User: How can a small protein grip a helical surface where greasy leucines lie among charged side chains? The target is heme oxygenase from Pontixanthobacter luteolus, and the binder is a 69-residue minibinder.

Target sequence: MREATSAEHELTELAFEKFDLANPADYTAFLTVHRAALAELEPGLQHAGWSEWKPRLPMAADDLLTLSGEIHVSPCSADRQYDDAAAWGVQYVLEGSRLGGQILCQRIPTGSPRSYLASTPETGRNWRAFCDALDEQAQQHPTAWLDRALTGAKSAFRTFQTLAHKSESSE

Starting binder: NSIEAAVAAIERLNAGGKATILEYFDYARYLLEVEDSPEVTPALRERIQALKPKLKRRYFKLHDERRRQ

Predicted complex (target, then binder):
Amino acid sequence: MREATSAEHELTELAFEKFDLANPADYTAFLTVHRAALAELEPGLQHAGWSEWKPRLPMAADDLLTLSGEIHVSPCSADRQYDDAAAWGVQYVLEGSRLGGQILCQRIPTGSPRSYLASTPETGRNWRAFCDALDEQAQQHPTAWLDRALTGAKSAFRTFQTLAHKSESSE
Amino acid sequence: NSIEAAVAAIERLNAGGKATILEYFDYARYLLEVEDSPEVTPALRERIQALKPKLKRRYFKLHDERRRQ
């Protein structure tokens, strides 16, 4: 999984490098992109993939409300249903992005809301538990399952990349 | 080899300096997807590794120009 998606992960990091998180306007834009991505990706995960997975959209929305004072609403599409393997792939991307948030959290302005980026001791345990569950799924299924999971992961990375490219950063 | 031909084309397009933000991003994607292919010789790998930061510089330069608009 990790090696097969490393290019998309690196490209996603590249697409977000324009945001200077120490700049409040860039931090707001960064969270806006993440909220929009989660709004596209998370609804379809309610009944698929890892059963212990938890959505993070409310954390991003709450932080944005604090920063901007505005309610951020994404257009509602028809609910997307994932193939179960693809849902695991999407969850891989979302859970992995939480680990990157720990480093980014150090760069945001003092006093800024950080519930989306901040880590707790549960963050690391949760990631290990997810990886163990994913490995068990991969072992119980034929190779085609992994191909579908990879398709889900790549789609999730590309959702972030597309939304990041539509957003403009401040100086 | 077809990977070498594609890398040479990207080298020329980067030298011309006329690609869009998304085109430079797509060139970077291609290089990342092929860099570990067994068909890539050590010499071609050196060219790929030299080209990647040049594409990234163009990409960020275009973002900076858009921001200043």
């Amino acid at each position: 999984m990790r090696e097969a998606t490393s290019a998309e992960h690196e490209l996603t990091e590249l697409a977000f490098e324009k945001f200077d998180l120490a700049n409040p306007a860039d931090y707001t834009a960064f969270l806006t992109v993440h909220r929009a991505a989660l709004a596209e990706l998370e609804p379809g995960l309610q009944h698929a993939g890892w059963s212990e997975w938890k959505p993070r959209l409310p954390m991003a929305a709450d932080d944005l409300l604090t920063l901007s004072g505005e309610i951020h609403v994404s257009p509602c599409s028809a609910d997307r249903q994932y193939d179960d393997a693809a849902a695991w792939g999407v969850q891989y991307v979302l859970e992995g992005s939480r680990l990157g948030g720990q480093i980014l959290c150090q760069r945001i302005p003092t006093g800024s809301p950080r519930s989306y980026l901040a880590s707790t001791p549960e963050t690391g345990r949760n990631w290990r538990a997810f990886c163990d569950a994913l490995d068990e799924q991969a072992q119980q299924h034929p190779t085609a399952w992994l191909d579908r999971a990879l398709t889900g992961a790549k789609s999730a990375f590309r959702t972030f990349q597309t939304l990041a490219h539509k957003s403009e950063s401040s100086e | 080899n077809s990977i070498e031909a594609a890398v040479a084309a990207i080298e020329r397009l980067n030298a011309g300096g006329k690609a869009t933000i998304l085109e430079y991003f797509d060139y970077a994607r291609y290089l990342l997807e092929v860099e570990d292919s067994p068909e890539v010789t050590p010499a071609l790998r050196e060219r790929i590794q030299a080209l990647k930061p040049k594409l990234k510089r163009r990409y960020f330069k275009l973002h900076d120009e858009r921001r200043r608009q």

Model: It has to cover nonpolar surface without stranding charges away from water. All structures and binding effects here are computed, not measured. Each variant is compared with the parent sequence, the best design so far.

User: The binder's N1 has no steady contact, and A28 grazes target L11. Would N to S at position 1 with A to Y at position 28 make binding worse or better?

Model: Better, by prediction, so this becomes the parent sequence. Y28 packs against target L14 and hydrogen-bonds to E10. With S1 making no contact, the tyrosine's longer reach is the likelier cause.

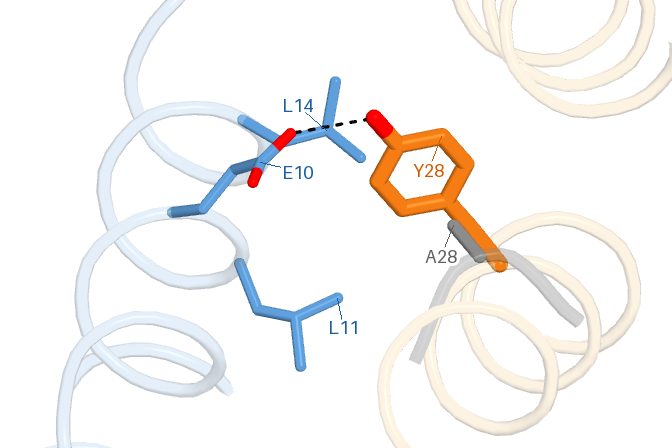
A to Y at position 28 near target E10, L11 and L14, with the old side chain gray, the new orange and target residues blue. In every panel, a dashed line is a polar contact in that particular model; the text goes by what most predictions agree on, which may be fewer bonds.

User: I21 brushes target H165, L22 rests on it, and E33 lies near target E8 while pairing with R158. What verdict would you give I to Y at position 21, L to V at 22 and E to Q at 33?

Model: Unfavourable; predicted binding drops sharply. No reliable pose emerges. Crowding near target H165 or losing the salt bridge could be responsible.

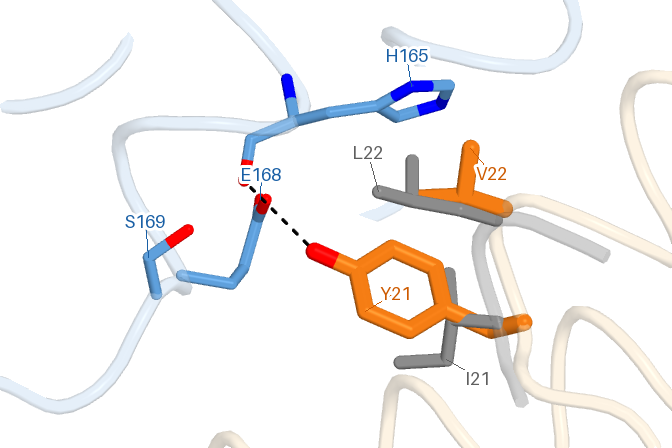
I to Y at position 21 and L to V at 22, near target H165, E168 and S169.

User: R29 pairs with target E8, packs against L11 and hydrogen-bonds to Q161, though it sits near the positive R158. Is A in place of R at position 29, with I to V at 21 beside target H165, predicted to bind more strongly?

Model: No, it appears to bind far more weakly, with no dependable placement. Alanine offers neither arginine's reach nor its charge, which probably matters more than trimming the marginal I21.

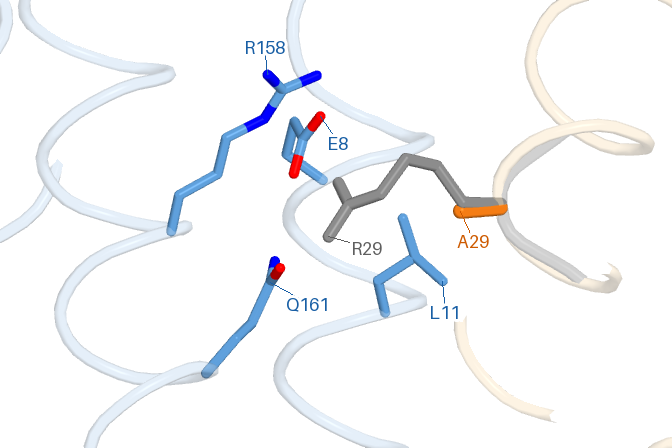
R to A at position 29, overlaid on the earlier pose, with target E8, L11, R158 and Q161.

User: L22 touches target H165, Y59 packs against L14 and H165 and hydrogen-bonds to the latter, and F60 covers L14 and E17. What's the verdict on L to I at position 22, Y to K at 59 and F to A at 60?

Model: Unfavourable, with much weaker predicted binding. K59 packs against target L14 and hydrogen-bonds to its backbone, but I22 and A60 make no steady contact. Losing both rings and these contacts with target H165 plausibly explains it.

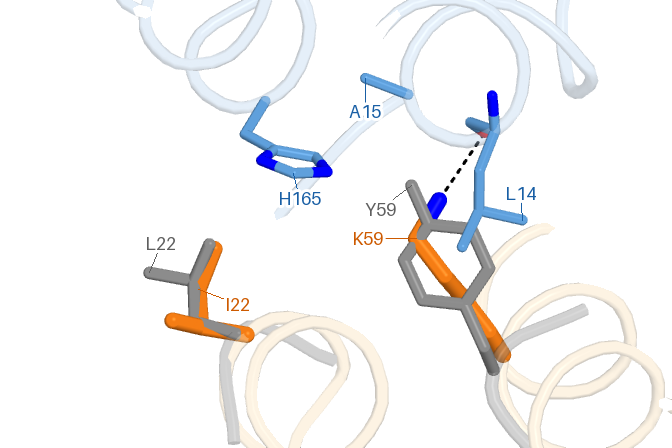
Y to K at position 59 and L to I at 22, with target L14, A15 and H165.

User: E33 sits near target E8 and pairs with R158, while R67 binds the K18 backbone and pairs with D26. How do E to D at position 33 and R to Y at 67 alter the interaction?

Model: The modelled interaction is greatly diminished. D33 only skims target A7, and Y67 only skims K18 and D26. Both salt bridges disappear, a likely cost that new packing between R66 and target E168 doesn't offset.

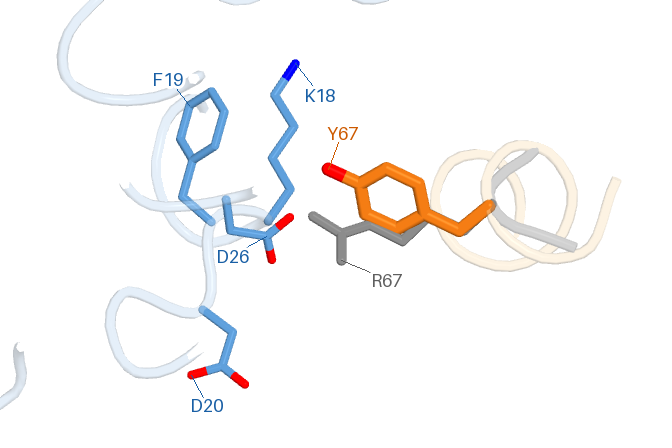
R to Y at position 67, with target K18, F19, D20 and D26.

User: E35 has no steady contact, and F60 lies on target L14 and E17. Would E to Q at position 35 and F to L at 60 strengthen the grip?

Model: Yes, they are predicted to, and both enter the parent sequence. Q35 stays off the interface and L60 touches only target E17, but Y28 now packs against target E10 and K56 pairs with target E17. The smaller leucine may let its neighbours settle, though neither swap is isolated.

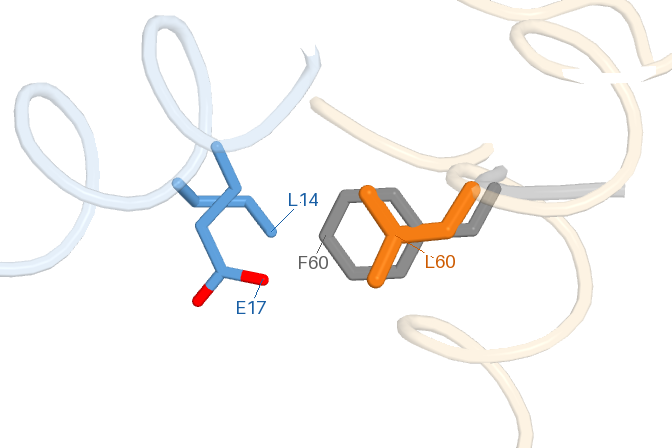
F to L at position 60, with target L14 and E17.

User: The binder's A19, Q49 and P53 have no lasting contacts. Would A to S at position 19, Q to E at 49 and P to A at 53 make binding worse or better?

Model: Neither, in the prediction. The replacements also stay off the target, which probably explains it, and they aren't kept.

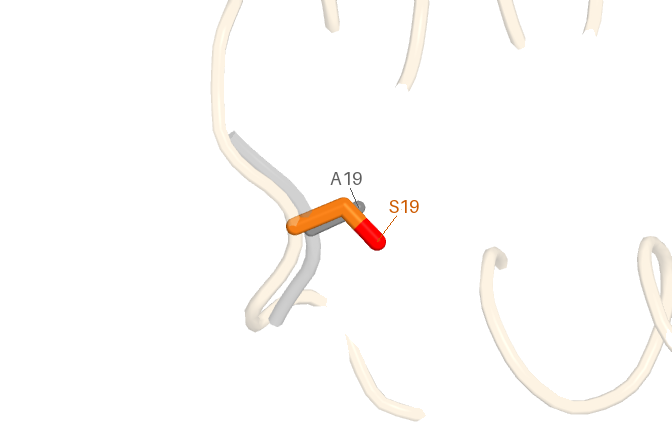
A to S at position 19, with no target residue close enough to draw.

User: Neither N14 nor D64 of the binder steadily touches the target. What verdict would you give N to V at position 14 and D to E at 64?

Model: Neutral; computed binding is flat. Neither new side chain finds a partner, and the parent sequence stands.

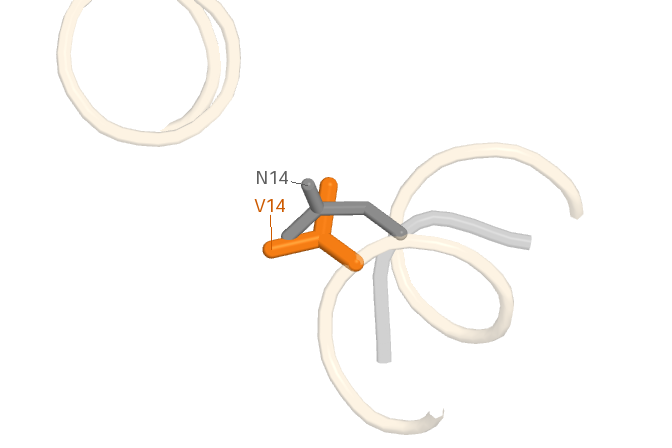
N to V at position 14, with no target residue in drawing range.

User: S2, like P53, is clear of the interface. Is the variant with S to P at position 2 and P to A at 53 predicted to bind more strongly?

Model: No, it appears comparable and isn't adopted. Both positions remain out of contact, and a helix's first turn often tolerates proline.

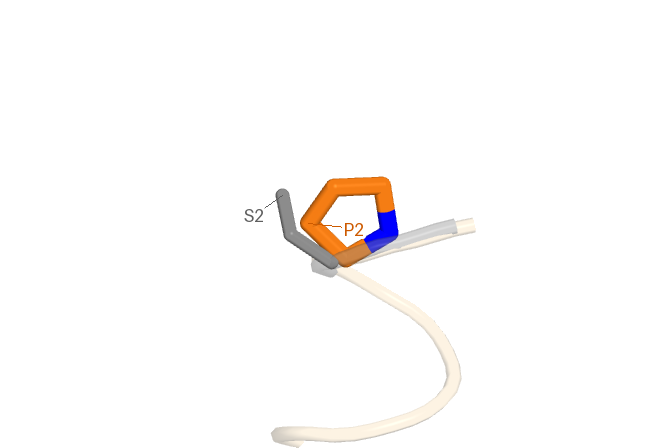
S to P at position 2, with no target residue nearby.

User: K52 grazes target E10, and R67 pairs with target D26. What's the verdict on K to L at position 52 and R to K at 67?

Model: Neutral. Predicted binding is about the same, so the parent sequence stays. L52 makes no contact and R66 loses its salt bridge to target E168, but K67 pairs with target D26 and hydrogen-bonds to the K18 backbone. Either positive side chain seems to serve.

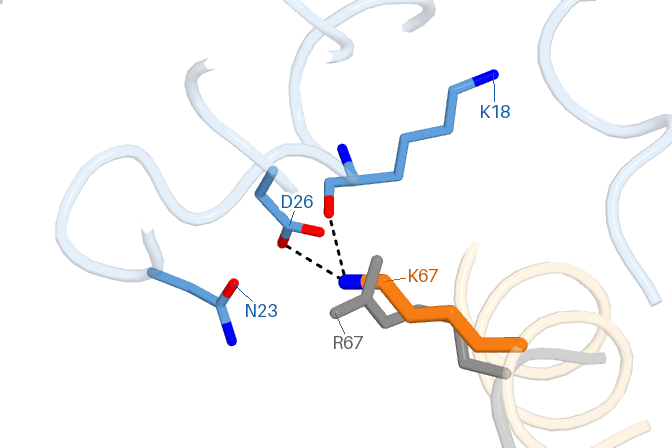
R to K at position 67, with target K18, N23 and D26.

User: A19 has no contact, F25 nestles among target L11, L14, A15, Q161 and H165, and Y28 packs against L14 and E10, hydrogen-bonding to the latter. How do A to S at position 19, F to Y at 25 and Y to V at 28 alter the interaction?

Model: The predicted interaction is enhanced, and all three join the parent sequence. Y25 keeps the ring's packing and adds a hydrogen bond to the target's L11 backbone. V28 covers target L11 and L14, K56 switches from target E17 to E10, and S19 touches nothing. The added hydroxyl and valine's fit on the leucines may both contribute.

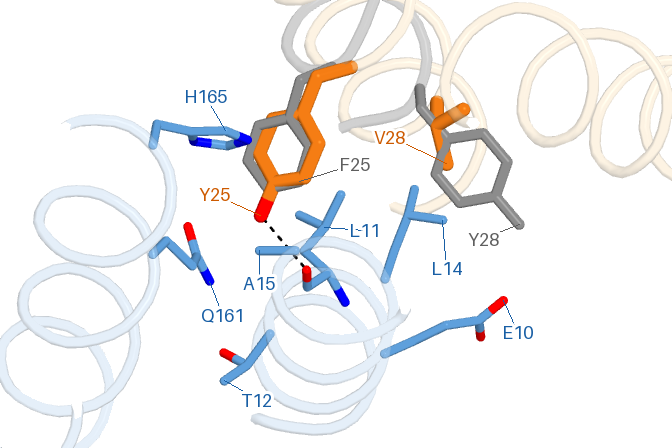
F to Y at position 25 and Y to V at 28, with target E10, L11, T12, L14, A15, Q161 and H165.

User: Y59 spans target L14 and H165, and R66 just reaches target E168. Would Y to A at position 59 and R to H at 66 strengthen the grip?

Model: No, the modelled grip weakens greatly, and the pose becomes uncertain. R66 contributes little contact, so I suspect the loss of tyrosine's ring and hydrogen bond.

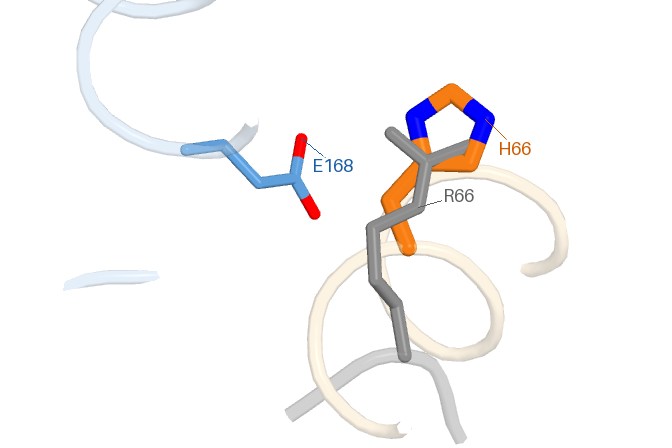
R to H at position 66, with target E168.

User: L22 leans on target H165, and E33 faces the like charge of target E8. Would L to P at position 22 and E to M at 33 make binding worse or better?

Model: Worse, by prediction. M33 packs against target A7 and Y25 gains a hydrogen bond to target Q161, but P22 loses hold of H165. That loss, or proline's effect on the helix, may outweigh any relief from repulsion.

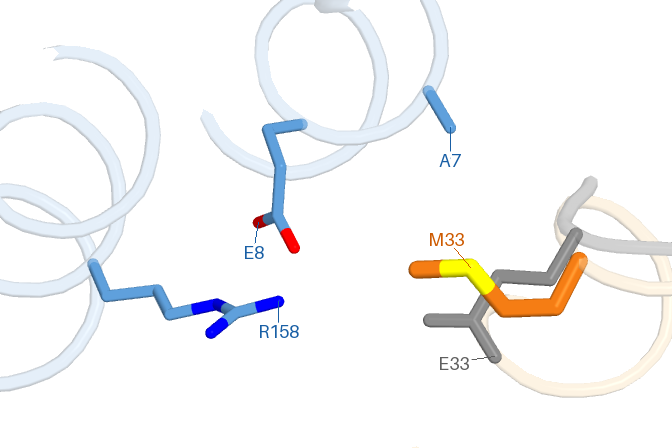
E to M at position 33, with target A7, E8 and R158.

User: V28 covers target L11 and L14, R29 engages E8, L11 and Q161, and H63 packs against K18 and hydrogen-bonds to E168. What verdict would you give V to D at position 28, R to V at 29 and H to N at 63?

Model: Unfavourable; predicted binding falls steeply, with no trustworthy pose. Aspartate would press a charge against leucines, and valine cannot replace arginine's polar bonds, though the swaps' effects can't be separated.

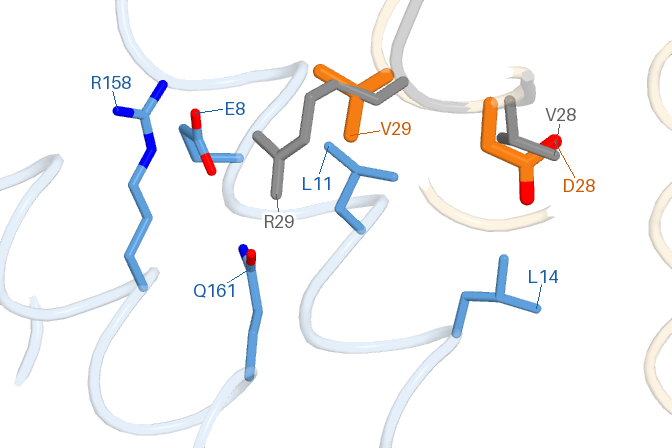
R to V at position 29 and V to D at 28, overlaid on the earlier pose, with target E8, L11, L14, R158 and Q161.

User: Y25 sits between the target helices carrying L11 and H165, and E33 neighbours target E8. Is the variant with Y to W at position 25 and E to P at 33 predicted to bind more strongly?

Model: No, it appears far weaker and has no well-defined placement. Tryptophan may be too bulky, or proline may distort the binder's second helix.

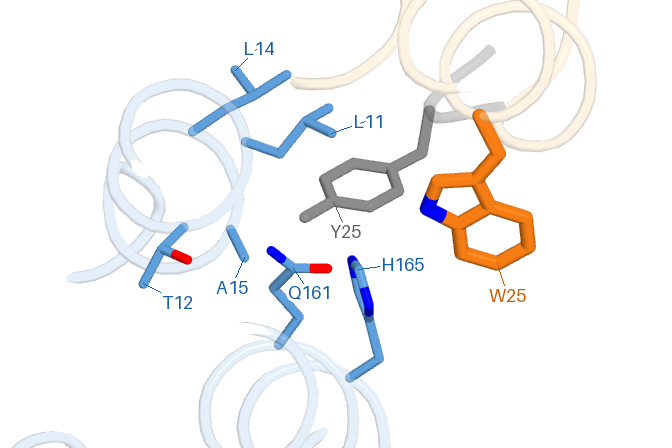
Y to W at position 25, overlaid on the earlier pose, with target L11, T12, L14, A15, Q161 and H165.

User: Y59 holds target L14 and H165, and R67 holds the K18 backbone and D26. What's the verdict on Y to L at position 59 and R to L at 67?

Model: Unfavourable, with far weaker computed binding and no convincing pose. Leucine can pack, but it offers no side-chain hydrogen bond or charge, which these positions seem to need.

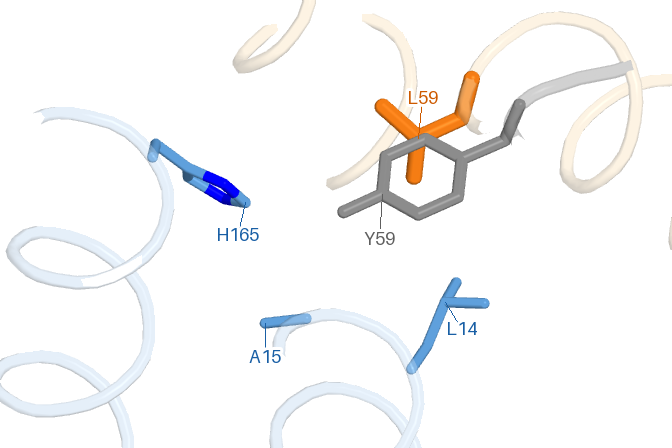
Y to L at position 59, with target L14, A15 and H165.

User: R29 contacts target E8, L11 and Q161, while Y59 contacts L14 and H165. How do R to I at position 29 and Y to T at 59 alter the interaction?

Model: The predicted interaction is severely diminished, and the pose is unresolved. These short, branched side chains probably cannot reach the old polar partners.

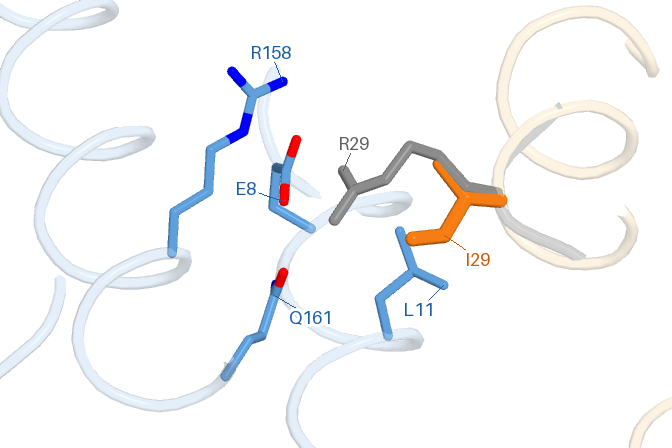
R to I at position 29, overlaid on the earlier pose, with target E8, L11, R158 and Q161.

User: Which design is best overall, and what does this target want?

Model: The best carries S1, S19, Y25, V28, Q35 and L60. It is predicted to bind far better than the start, with a confidently modelled interface.

Final binder: SSIEAAVAAIERLNAGGKSTILEYYDYVRYLLEVQDSPEVTPALRERIQALKPKLKRRYLKLHDERRRQ

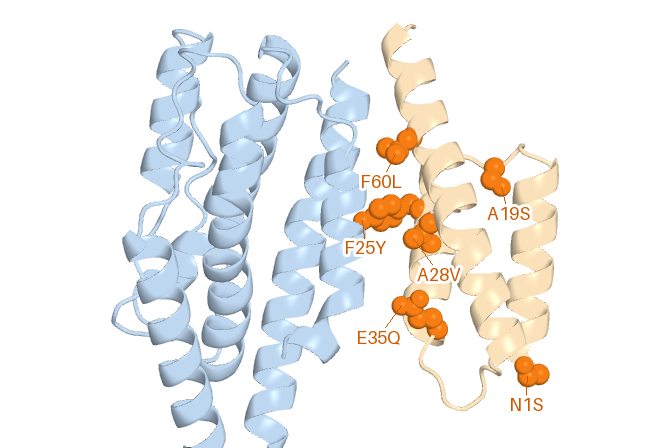
The final complex, with the target pale blue, the binder pale orange and side chains differing from the start as orange spheres.

The predictions favour nonpolar cover over target L11 and L14, supplied by the binder's Y25, V28, L32 and Y59, with L22 against target H165 and L60 against target E17. The tyrosines combine packing with hydrogen bonds, Y25 to the target's L11 backbone and Y59 to H165.

Around that core, they favour long positive side chains: R29 for target E8 and Q161, K56 for target E10, and arginine or lysine at 67 for target D26 and the K18 backbone. H63 adds a hydrogen bond to target E168.

Variants that shorten R29, replace Y59 or L22, remove the charge at 67, or put aspartate at 28 or tryptophan at 25 all fare worse in the predictions. So do those replacing E33, despite its like-charged neighbour. Because these swaps come in combinations, each warning is an inference, while variants confined to positions off the interface change little.